Substitutions in a minibinder against a Paraburkholderia DUF3037 protein

The binder covered the exposed edge of a β-sheet in the target, a DUF3037 domain-containing protein from Paraburkholderia, together with the neighbouring helices and a charged loop. All structures and binding effects described here, however plausible, were computed rather than measured.

Target sequence: MMKHACRYAIVRFMPYVETGEFANVGIVLMSPTAKYFGYRMLDRVRRVTAFFDELDPNIFRKARKTYLDEMTRIGSSIESAFVDAAKGPSANYAKFAFTELVKPRQAIMYADEERVILTDDPAEKLIELFDHYVGRVFATKAYQEREVER

Starting binder, 63 residues: MVKIGDVIISIEKKGKFYSLVLRSRDEDDGDYFPVEGMSFFDLDEAKKAMKIVIKQEKEKAKQ

Computed backbone of the complex, before any changes:
């Protein structure tokens, strides 16, 4: 059973610094030993606008697009590091690139603190983390009906 | 390429790398944009992940 150390962060959307209120809107994850980089972002605005009911939805859409563009750019750099063995230790470069992506920023869409988790399947773990932190699957009616039989 | 409701899922080869991409239809303009991406060195791993993503999107589409 092979375990991979994965680095991940929760992507958050905080449109108003004045209150510090935020929503979890995505997960980004990388593992040098598995040569894996992946991310998932919330694709519907309804959860965000339901909480921030005065917010113009385009503010979220633009912030999401900017963050997706950044993840695409950094992901390409990480992918290149995984392929190019002749460029020295590719794991160190991938870690550097991921750290740049998730470093603290003063922006309405940002990554929380970087975390580490072990898994034998990073892609499955990404999906699980998104379902947990963003989807809150454990709190849905469908999930509760399956888990609780009275 | 697999289409499930408003979502398109595909695996694309980019050089020596396999990219699994989920595109979702934008609620505002109707254009598809990448919302989930996974990069794999091994095609078999990309295919395995694609099956998981397809299953999950099918469950969402039932709502």
């Amino acid at each position: 059973m092979m375990k991979h150390a994965c680095r991940y962060a929760i992507v958050r959307f905080m449109p108003y610094v004045e209150t510090g209120e935020f929503a979890n809107v995505g997960i980004v994850l990388m593992s040098p030993t598995a040569k894996y980089f992946g991310y998932r972002m919330l694709d519907r605005v309804r959860r965000v606008t339901a909480f921030f009911d005065e917010l113009d939805p385009n503010i979220f859409r633009k912030a999401r697009k900017t963050y997706l563009d950044e993840m695409t750019r950094i992901g390409s750099s990480i992918e290149s590091a995984f392929v190019d063995a002749a460029k020295g230790p590719s794991a160190n470069y991938a870690k550097f690139a991921f750290t740049e992506l998730v470093k603290p920023r003063q922006a309405i869409m940002y990554a929380d603190e970087e975390r580490v988790i072990l898994t034998d399947d990073p892609a499955e773990k990404l999906i699980e983390l998104f379902d947990h932190y963003v989807g809150r699957v454990f709190a849905t009616k469908a999930y509760q009906e399956r888990e609780v039989e009275r | 390429m697999v289409k499930i409701g408003d979502v398109i899922i595909s695996i694309e080869k980019k050089g020596k790398f396999y990219s699994l991409v989920l595109r979702s239809r934008d609620e505002d303009d109707g254009d598809y944009f990448p919302v989930e991406g996974m990069s794999f060195f091994d095609l078999d791993e990309a295919k395995k992940a694609m099956k998981i993503v397809i299953k999950q999107e099918k469950e969402k589409a039932k709502q």

The binder's fourth strand paired with the target's backbone at Phe37, Tyr39 and Met41, flanked by its third strand and its helix. Each mutant was made from the current lead, initially the starting binder, and compared with it. Substituted residues are always the binder's, and their contact partners the target's.

The first mutant, with leucine in place of Ile52 and arginine in place of Gln56, ranked far better. In the binder's helix, Leu52 kept the packing against Glu124 and also reached Ile127, plausibly improving the hydrophobic fit. Arg56 gave up a hydrogen bond to Asp131 to lie against Arg40, despite their like charges. The binder's Lys48 gained a salt bridge to Asp121, while its Asp26 lost one to Arg61. Both substitutions were carried forward.

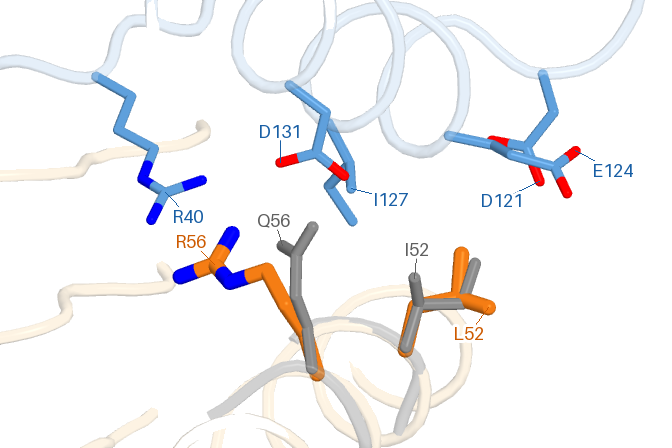
Leucine for Ile52 and arginine for Gln56 near target Arg40, Glu124, Ile127 and Asp131, with old side chains gray, new ones orange and target residues blue. These views use one predicted model apiece and draw its polar contacts as dashes; the discussion ignores those that don't recur across predictions.

Tryptophan in place of Met38, with tyrosine in place of Ser39, ranked far worse. Met38 had nestled against Tyr36, Ala123 and Leu126, and Ser39 had hydrogen-bonded to Glu79. The mutant could not be placed reliably on the target, perhaps because two large rings crowded the pairing strand.

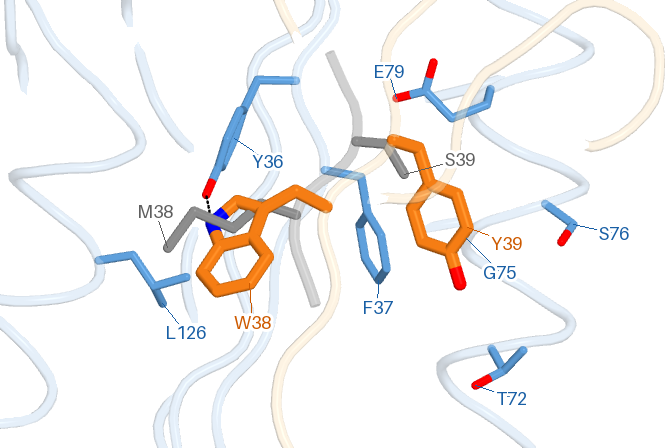
Tryptophan for Met38 and tyrosine for Ser39, with target Tyr36, Phe37, Glu79 and Leu126.

Methionines in place of both Gly37 and Phe41 were predicted to boost binding. Met37 preserved the backbone hydrogen bond to Tyr39 and added side-chain packing on Phe37 and Tyr39, which glycine could not offer. In the adjoining loop, position 41 exchanged contact with Val83 for Lys35. This mutant became the current lead.

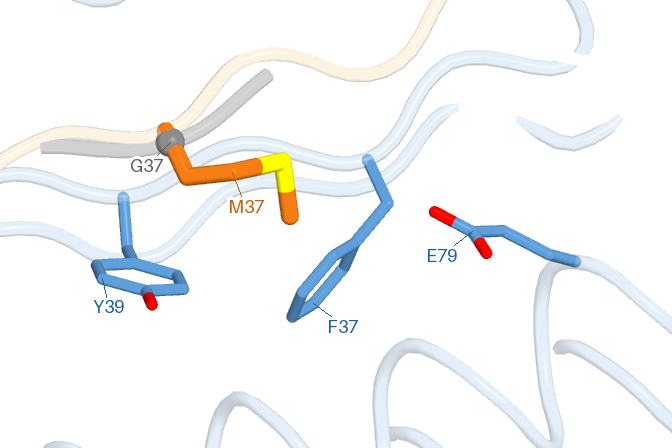
Methionine for Gly37, with target Phe37, Tyr39 and Glu79.

With histidine in place of Phe17 and valine in place of Asp26, the binder underperformed in silico. Phe17, on the third strand, had covered Glu79, Phe82 and Val83; histidine hydrogen-bonded to Glu79 but abandoned the two hydrophobic residues. Position 26 made little contact either way, although the binder's nearby Glu27 lost its salt bridge to Arg44.

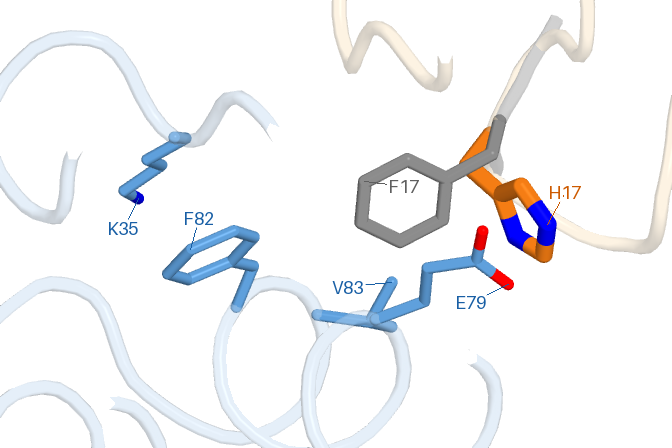
Histidine for Phe17, with target Glu79, Phe82 and Val83.

Glycine in place of Ser24 and glutamate in place of Met41 were predicted to be very damaging. Glycine removed a hydrogen bond to Asp43 and may have loosened the third strand. Glu41 turned packing on Lys35 into a salt bridge, which did not rescue the mutant.

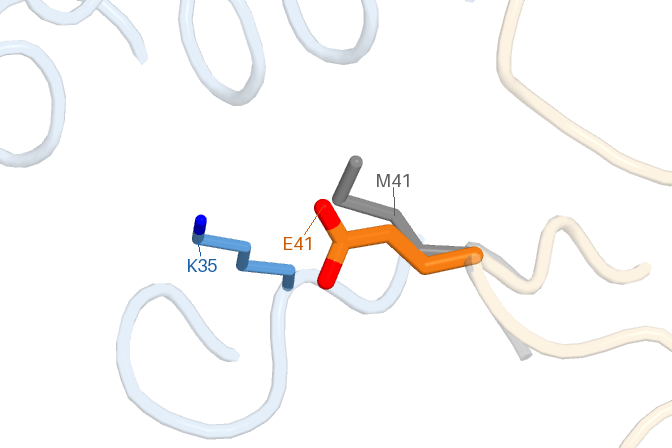
Glutamate for Met41, with target Lys35.

A mutant carrying alanine in place of Glu27 and tyrosine in place of Met38 ranked much worse. Alanine forfeited the salt bridge and packing with Arg44 and a hydrogen bond to the Val45 backbone. Tyr38 still touched Ala123, Leu126 and Ile127 but lost Tyr36, and the binder's Ser24 let go of Asp43. Either substitution could have been responsible.

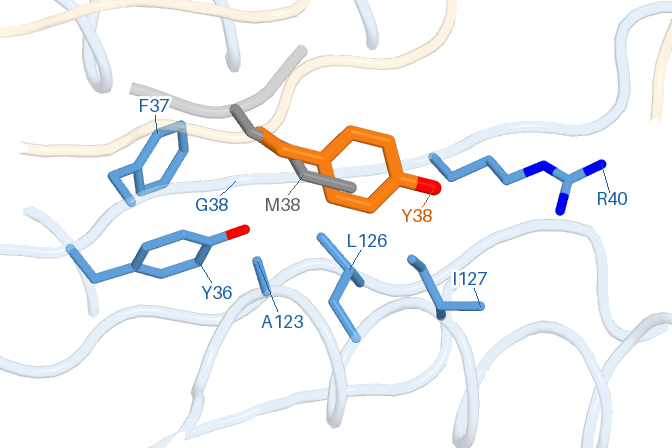
Tyrosine for Met38, with target Tyr36, Ala123, Leu126 and Ile127.

Histidine in place of Phe17, now with glutamine in place of Arg56, underperformed badly in silico. His17 again lost Phe82 and Val83, while Gln56 left Arg40 and recovered its original bond to Asp131. The steeper fall than with the earlier histidine mutant suggested that the reversion also cost something.

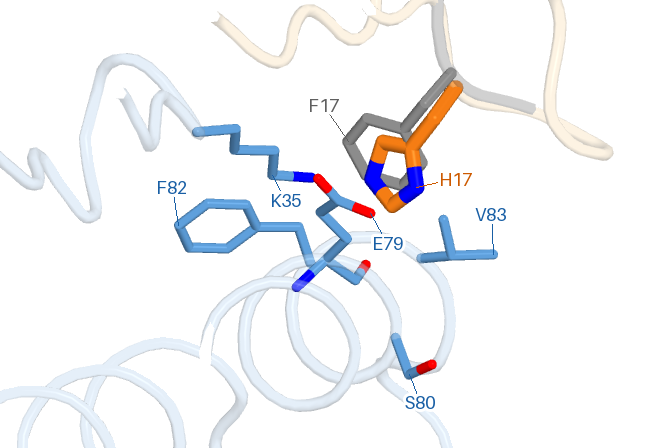
Histidine for Phe17, with target Lys35, Glu79, Phe82 and Val83.

Glutamate in place of Phe17 and phenylalanine in place of Leu52 were predicted to diminish binding sharply. Glu17 retained Val83 but lost Phe82 and brought negative charge close to Glu79, a likely repulsion. Phe52 touched Ile127 but no longer Glu124, and the binder's Ser39 lost its hydrogen bond to Glu79.

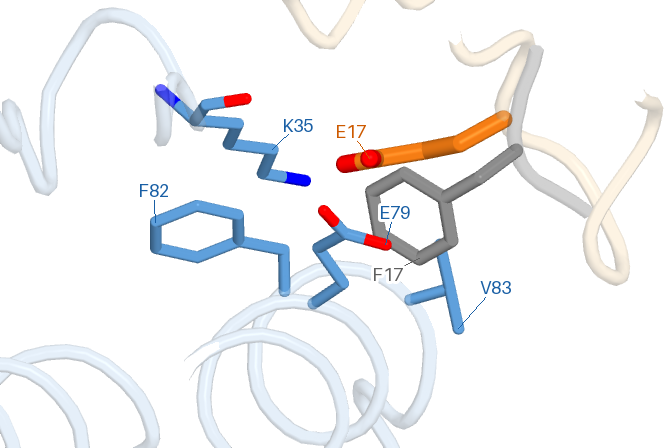
Glutamate for Phe17, with target Glu79, Phe82 and Val83.

Lysines in place of Arg56 and Gln63 ranked far worse. Lys56 left Arg40 to pack on Ile127 and form a salt bridge with Asp131, and the binder gained further salt bridges to Arg40 and Asp43. Its terminal residue 63 made almost no contact in either form. These seemingly favorable changes did not explain the result.

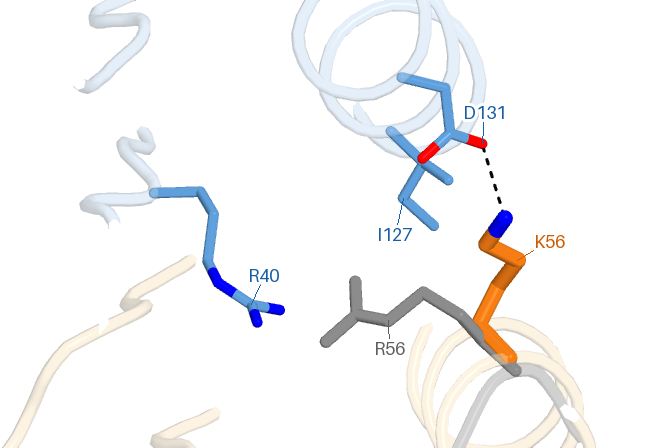
Lysine for Arg56, with target Arg40, Ile127 and Asp131.

With histidines in place of Ser19 and Met38, the mutant outperformed the current lead in silico. Ser19 had lacked a stable partner, whereas His19 reached from the third strand to hydrogen-bond with Glu79. His38 lost Ile127 but kept Tyr36, Ala123 and Leu126, adding a hydrogen bond to Tyr36. Its compact polar ring may have suited a site lined by both a hydroxyl and hydrocarbon. Both histidines were carried forward.

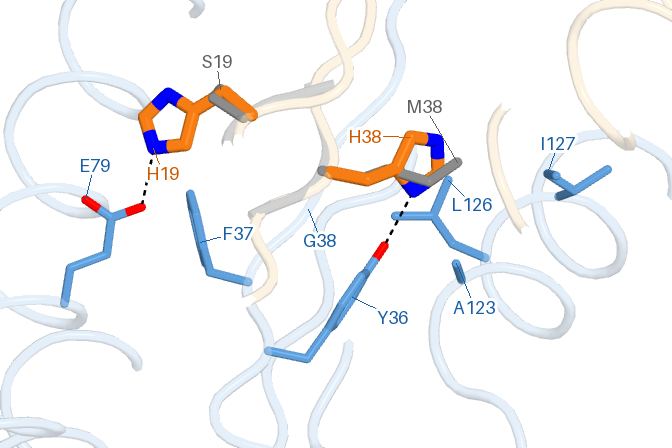
Histidines for Ser19 and Met38, with target Tyr36, Glu79, Ala123 and Leu126.

Leucines in place of Glu27 and Val53 were predicted to be tolerated, without gain. Leu27 lost the polar bonds to Arg44 and Val45 but still packed on Arg44, and Leu53 made fuller contact with Ile127. The binder's Asp28 gained a salt bridge to Arg61, so losses and gains may have balanced. The current lead stood.

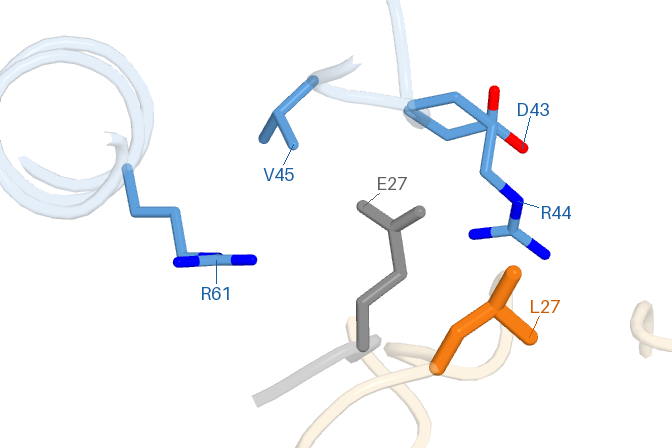
Leucine for Glu27, with target Arg44, Val45 and Arg61.

Glutamine in place of Arg25 and phenylalanine in place of Met37 left the ranking about level. Arg25 had only grazed Arg44, so little was lost. Phenylalanine reproduced methionine's backbone bond and its packing on the target's Phe37 and Tyr39, suggesting room for either hydrophobic shape.

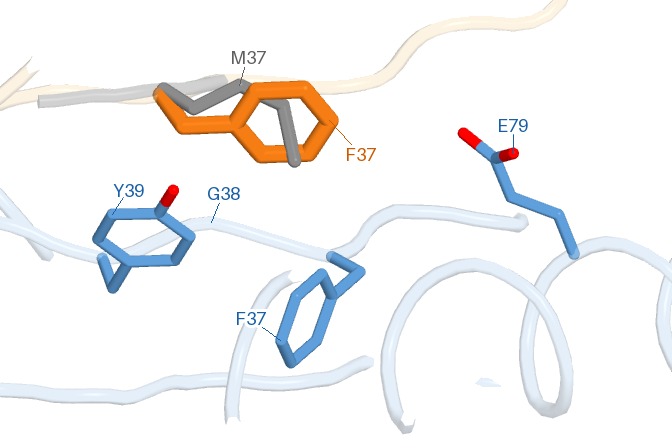
Phenylalanine for Met37, with target Phe37 and Tyr39.

Tyrosine in place of Phe17, together with glutamate in place of Ser39, ranked worse. Tyrosine kept phenylalanine's partners. Glu39 maintained the strand pairing but replaced a hydrogen bond to Glu79 with a like-charge encounter, making it the likelier culprit.

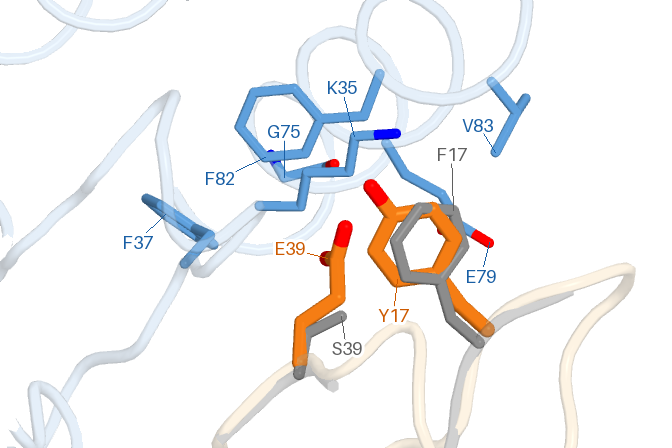
Tyrosine for Phe17 and glutamate for Ser39, with target Phe37, Glu79, Phe82 and Val83.

Leucine in place of Arg25 and proline in place of Asp26 were predicted to be neutral. Proline gave up a salt bridge to Arg61, which had already come and gone between models, while the backbone of Leu25 gained a hydrogen bond to Arg44.

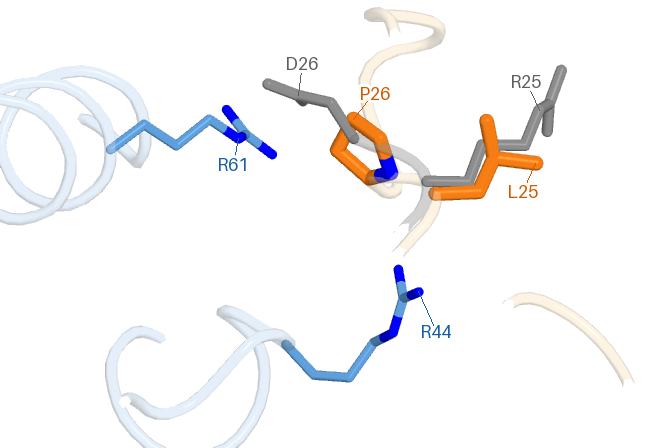
Leucine for Arg25 and proline for Asp26, with target Arg44 and Arg61.

Alanine in place of Ser39, with glutamate in place of Arg56, ranked about the same. Ala39 kept the backbone pairing and packed on Glu79 instead of hydrogen-bonding to it. Glu56 moved from Arg40 to Ile127, near the like-charged Asp131, while the binder's Glu57 formed a salt bridge with Arg40. Arginine was thus not indispensable here.

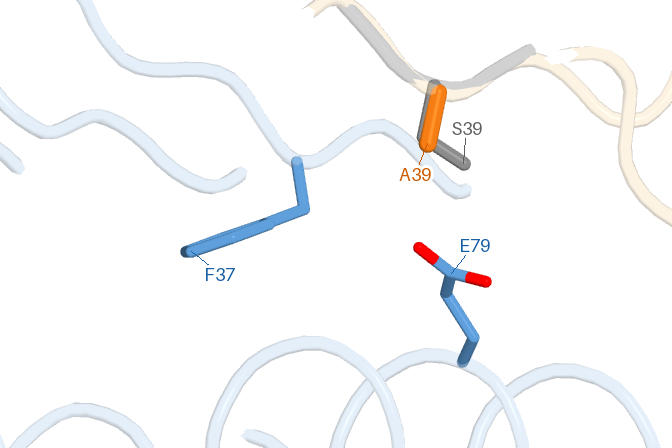
Alanine for Ser39, with target Phe37 and Glu79.

Glutamate in place of Asp6 and glutamine in place of Arg25 made little difference in silico. The longer acid preserved the salt bridge from the binder's loop to Arg44, and Gln25 bonded to that arginine through its backbone, an interaction needing no particular side chain.

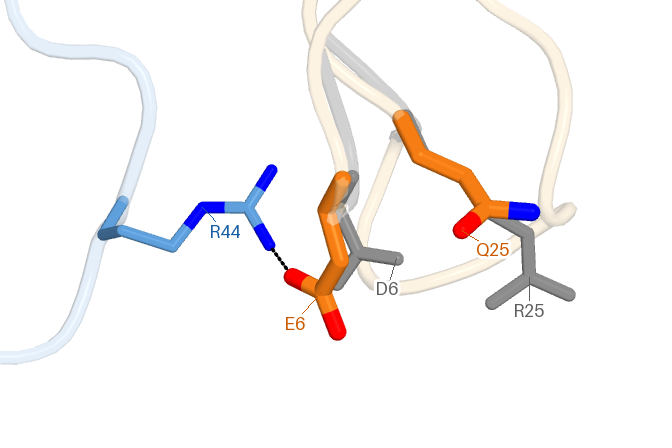
Glutamate for Asp6 and glutamine for Arg25, with target Arg44.

Aspartate in place of His19 and isoleucine in place of Ala49 were predicted to leave binding roughly unchanged. Asp19 replaced the hydrogen bond to Glu79 with an opposing acid. Possibly in compensation, the binder's Lys14 formed a salt bridge with Glu79, and Ile49 packed on Ala123, which alanine had scarcely reached.

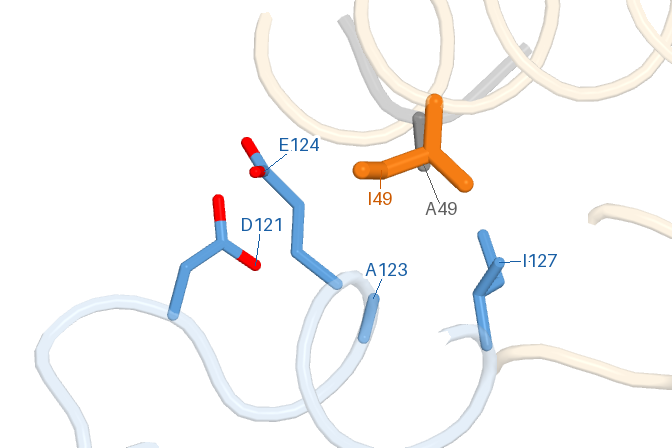
Isoleucine for Ala49, with target Ala123, Glu124 and Ile127.

Arginine in place of Glu36 and glutamate in place of Met41 ranked far worse. On the pairing strand, Arg36 turned a salt bridge with Arg40 into a probable repulsion, and the binder's Arg56 shifted from Arg40 to Asp131. Glu41 again formed a salt bridge with Lys35, with no evident benefit.

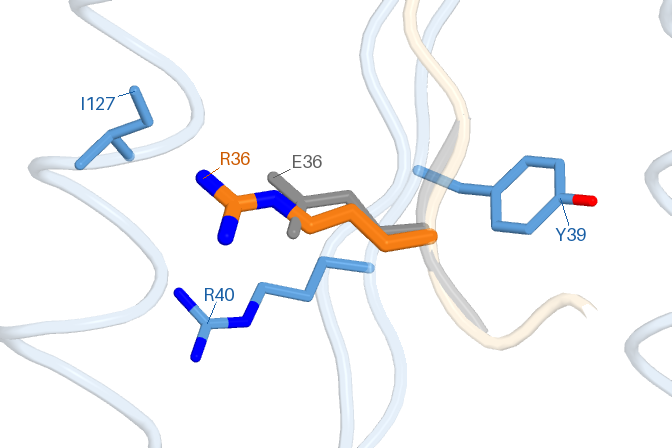
Arginine for Glu36, with target Tyr39, Arg40 and Ile127.

The best design was therefore the mutant that introduced the two histidines. It carried His19, Met37, His38, Met41, Leu52 and Arg56, ranked far better than the starting binder, and had a confidently predicted interface.

Its sequence: MVKIGDVIISIEKKGKFYHLVLRSRDEDDGDYFPVEMHSFMDLDEAKKAMKLVIKREKEKAKQ

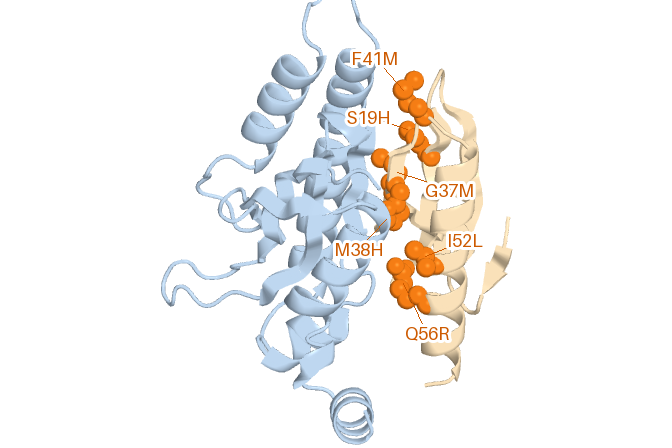
The final complex, with the target pale blue, the binder pale orange and side chains differing from the start as orange spheres.

The predictions favored a binder strand paired with the target's Phe37, Tyr39 and Met41, with side chains fitted closely around it. On the binder, that meant an acid at 36 facing Arg40, methionine or phenylalanine at 37, histidine at 38 beside Tyr36, and serine or alanine at 39. On the flanks, they favored phenylalanine at 17 over Phe82 and Val83, leucine at 52 against Ile127, methionine at 41 and serine at 24 facing Asp43. Arginine or glutamate served at 56, and positions 19, 25 and 26 appeared permissive.

Because substitutions came in pairs, these individual preferences remained inferences. The predictions argued against tryptophan or tyrosine at 38, tyrosine or glutamate at 39, histidine or glutamate at 17, arginine at 36 and lysine at 56. New salt bridges to the target's Lys35 or Asp131 appeared only in mutants that ranked far worse, so an extra charge pair was a poor guide to predicted binding.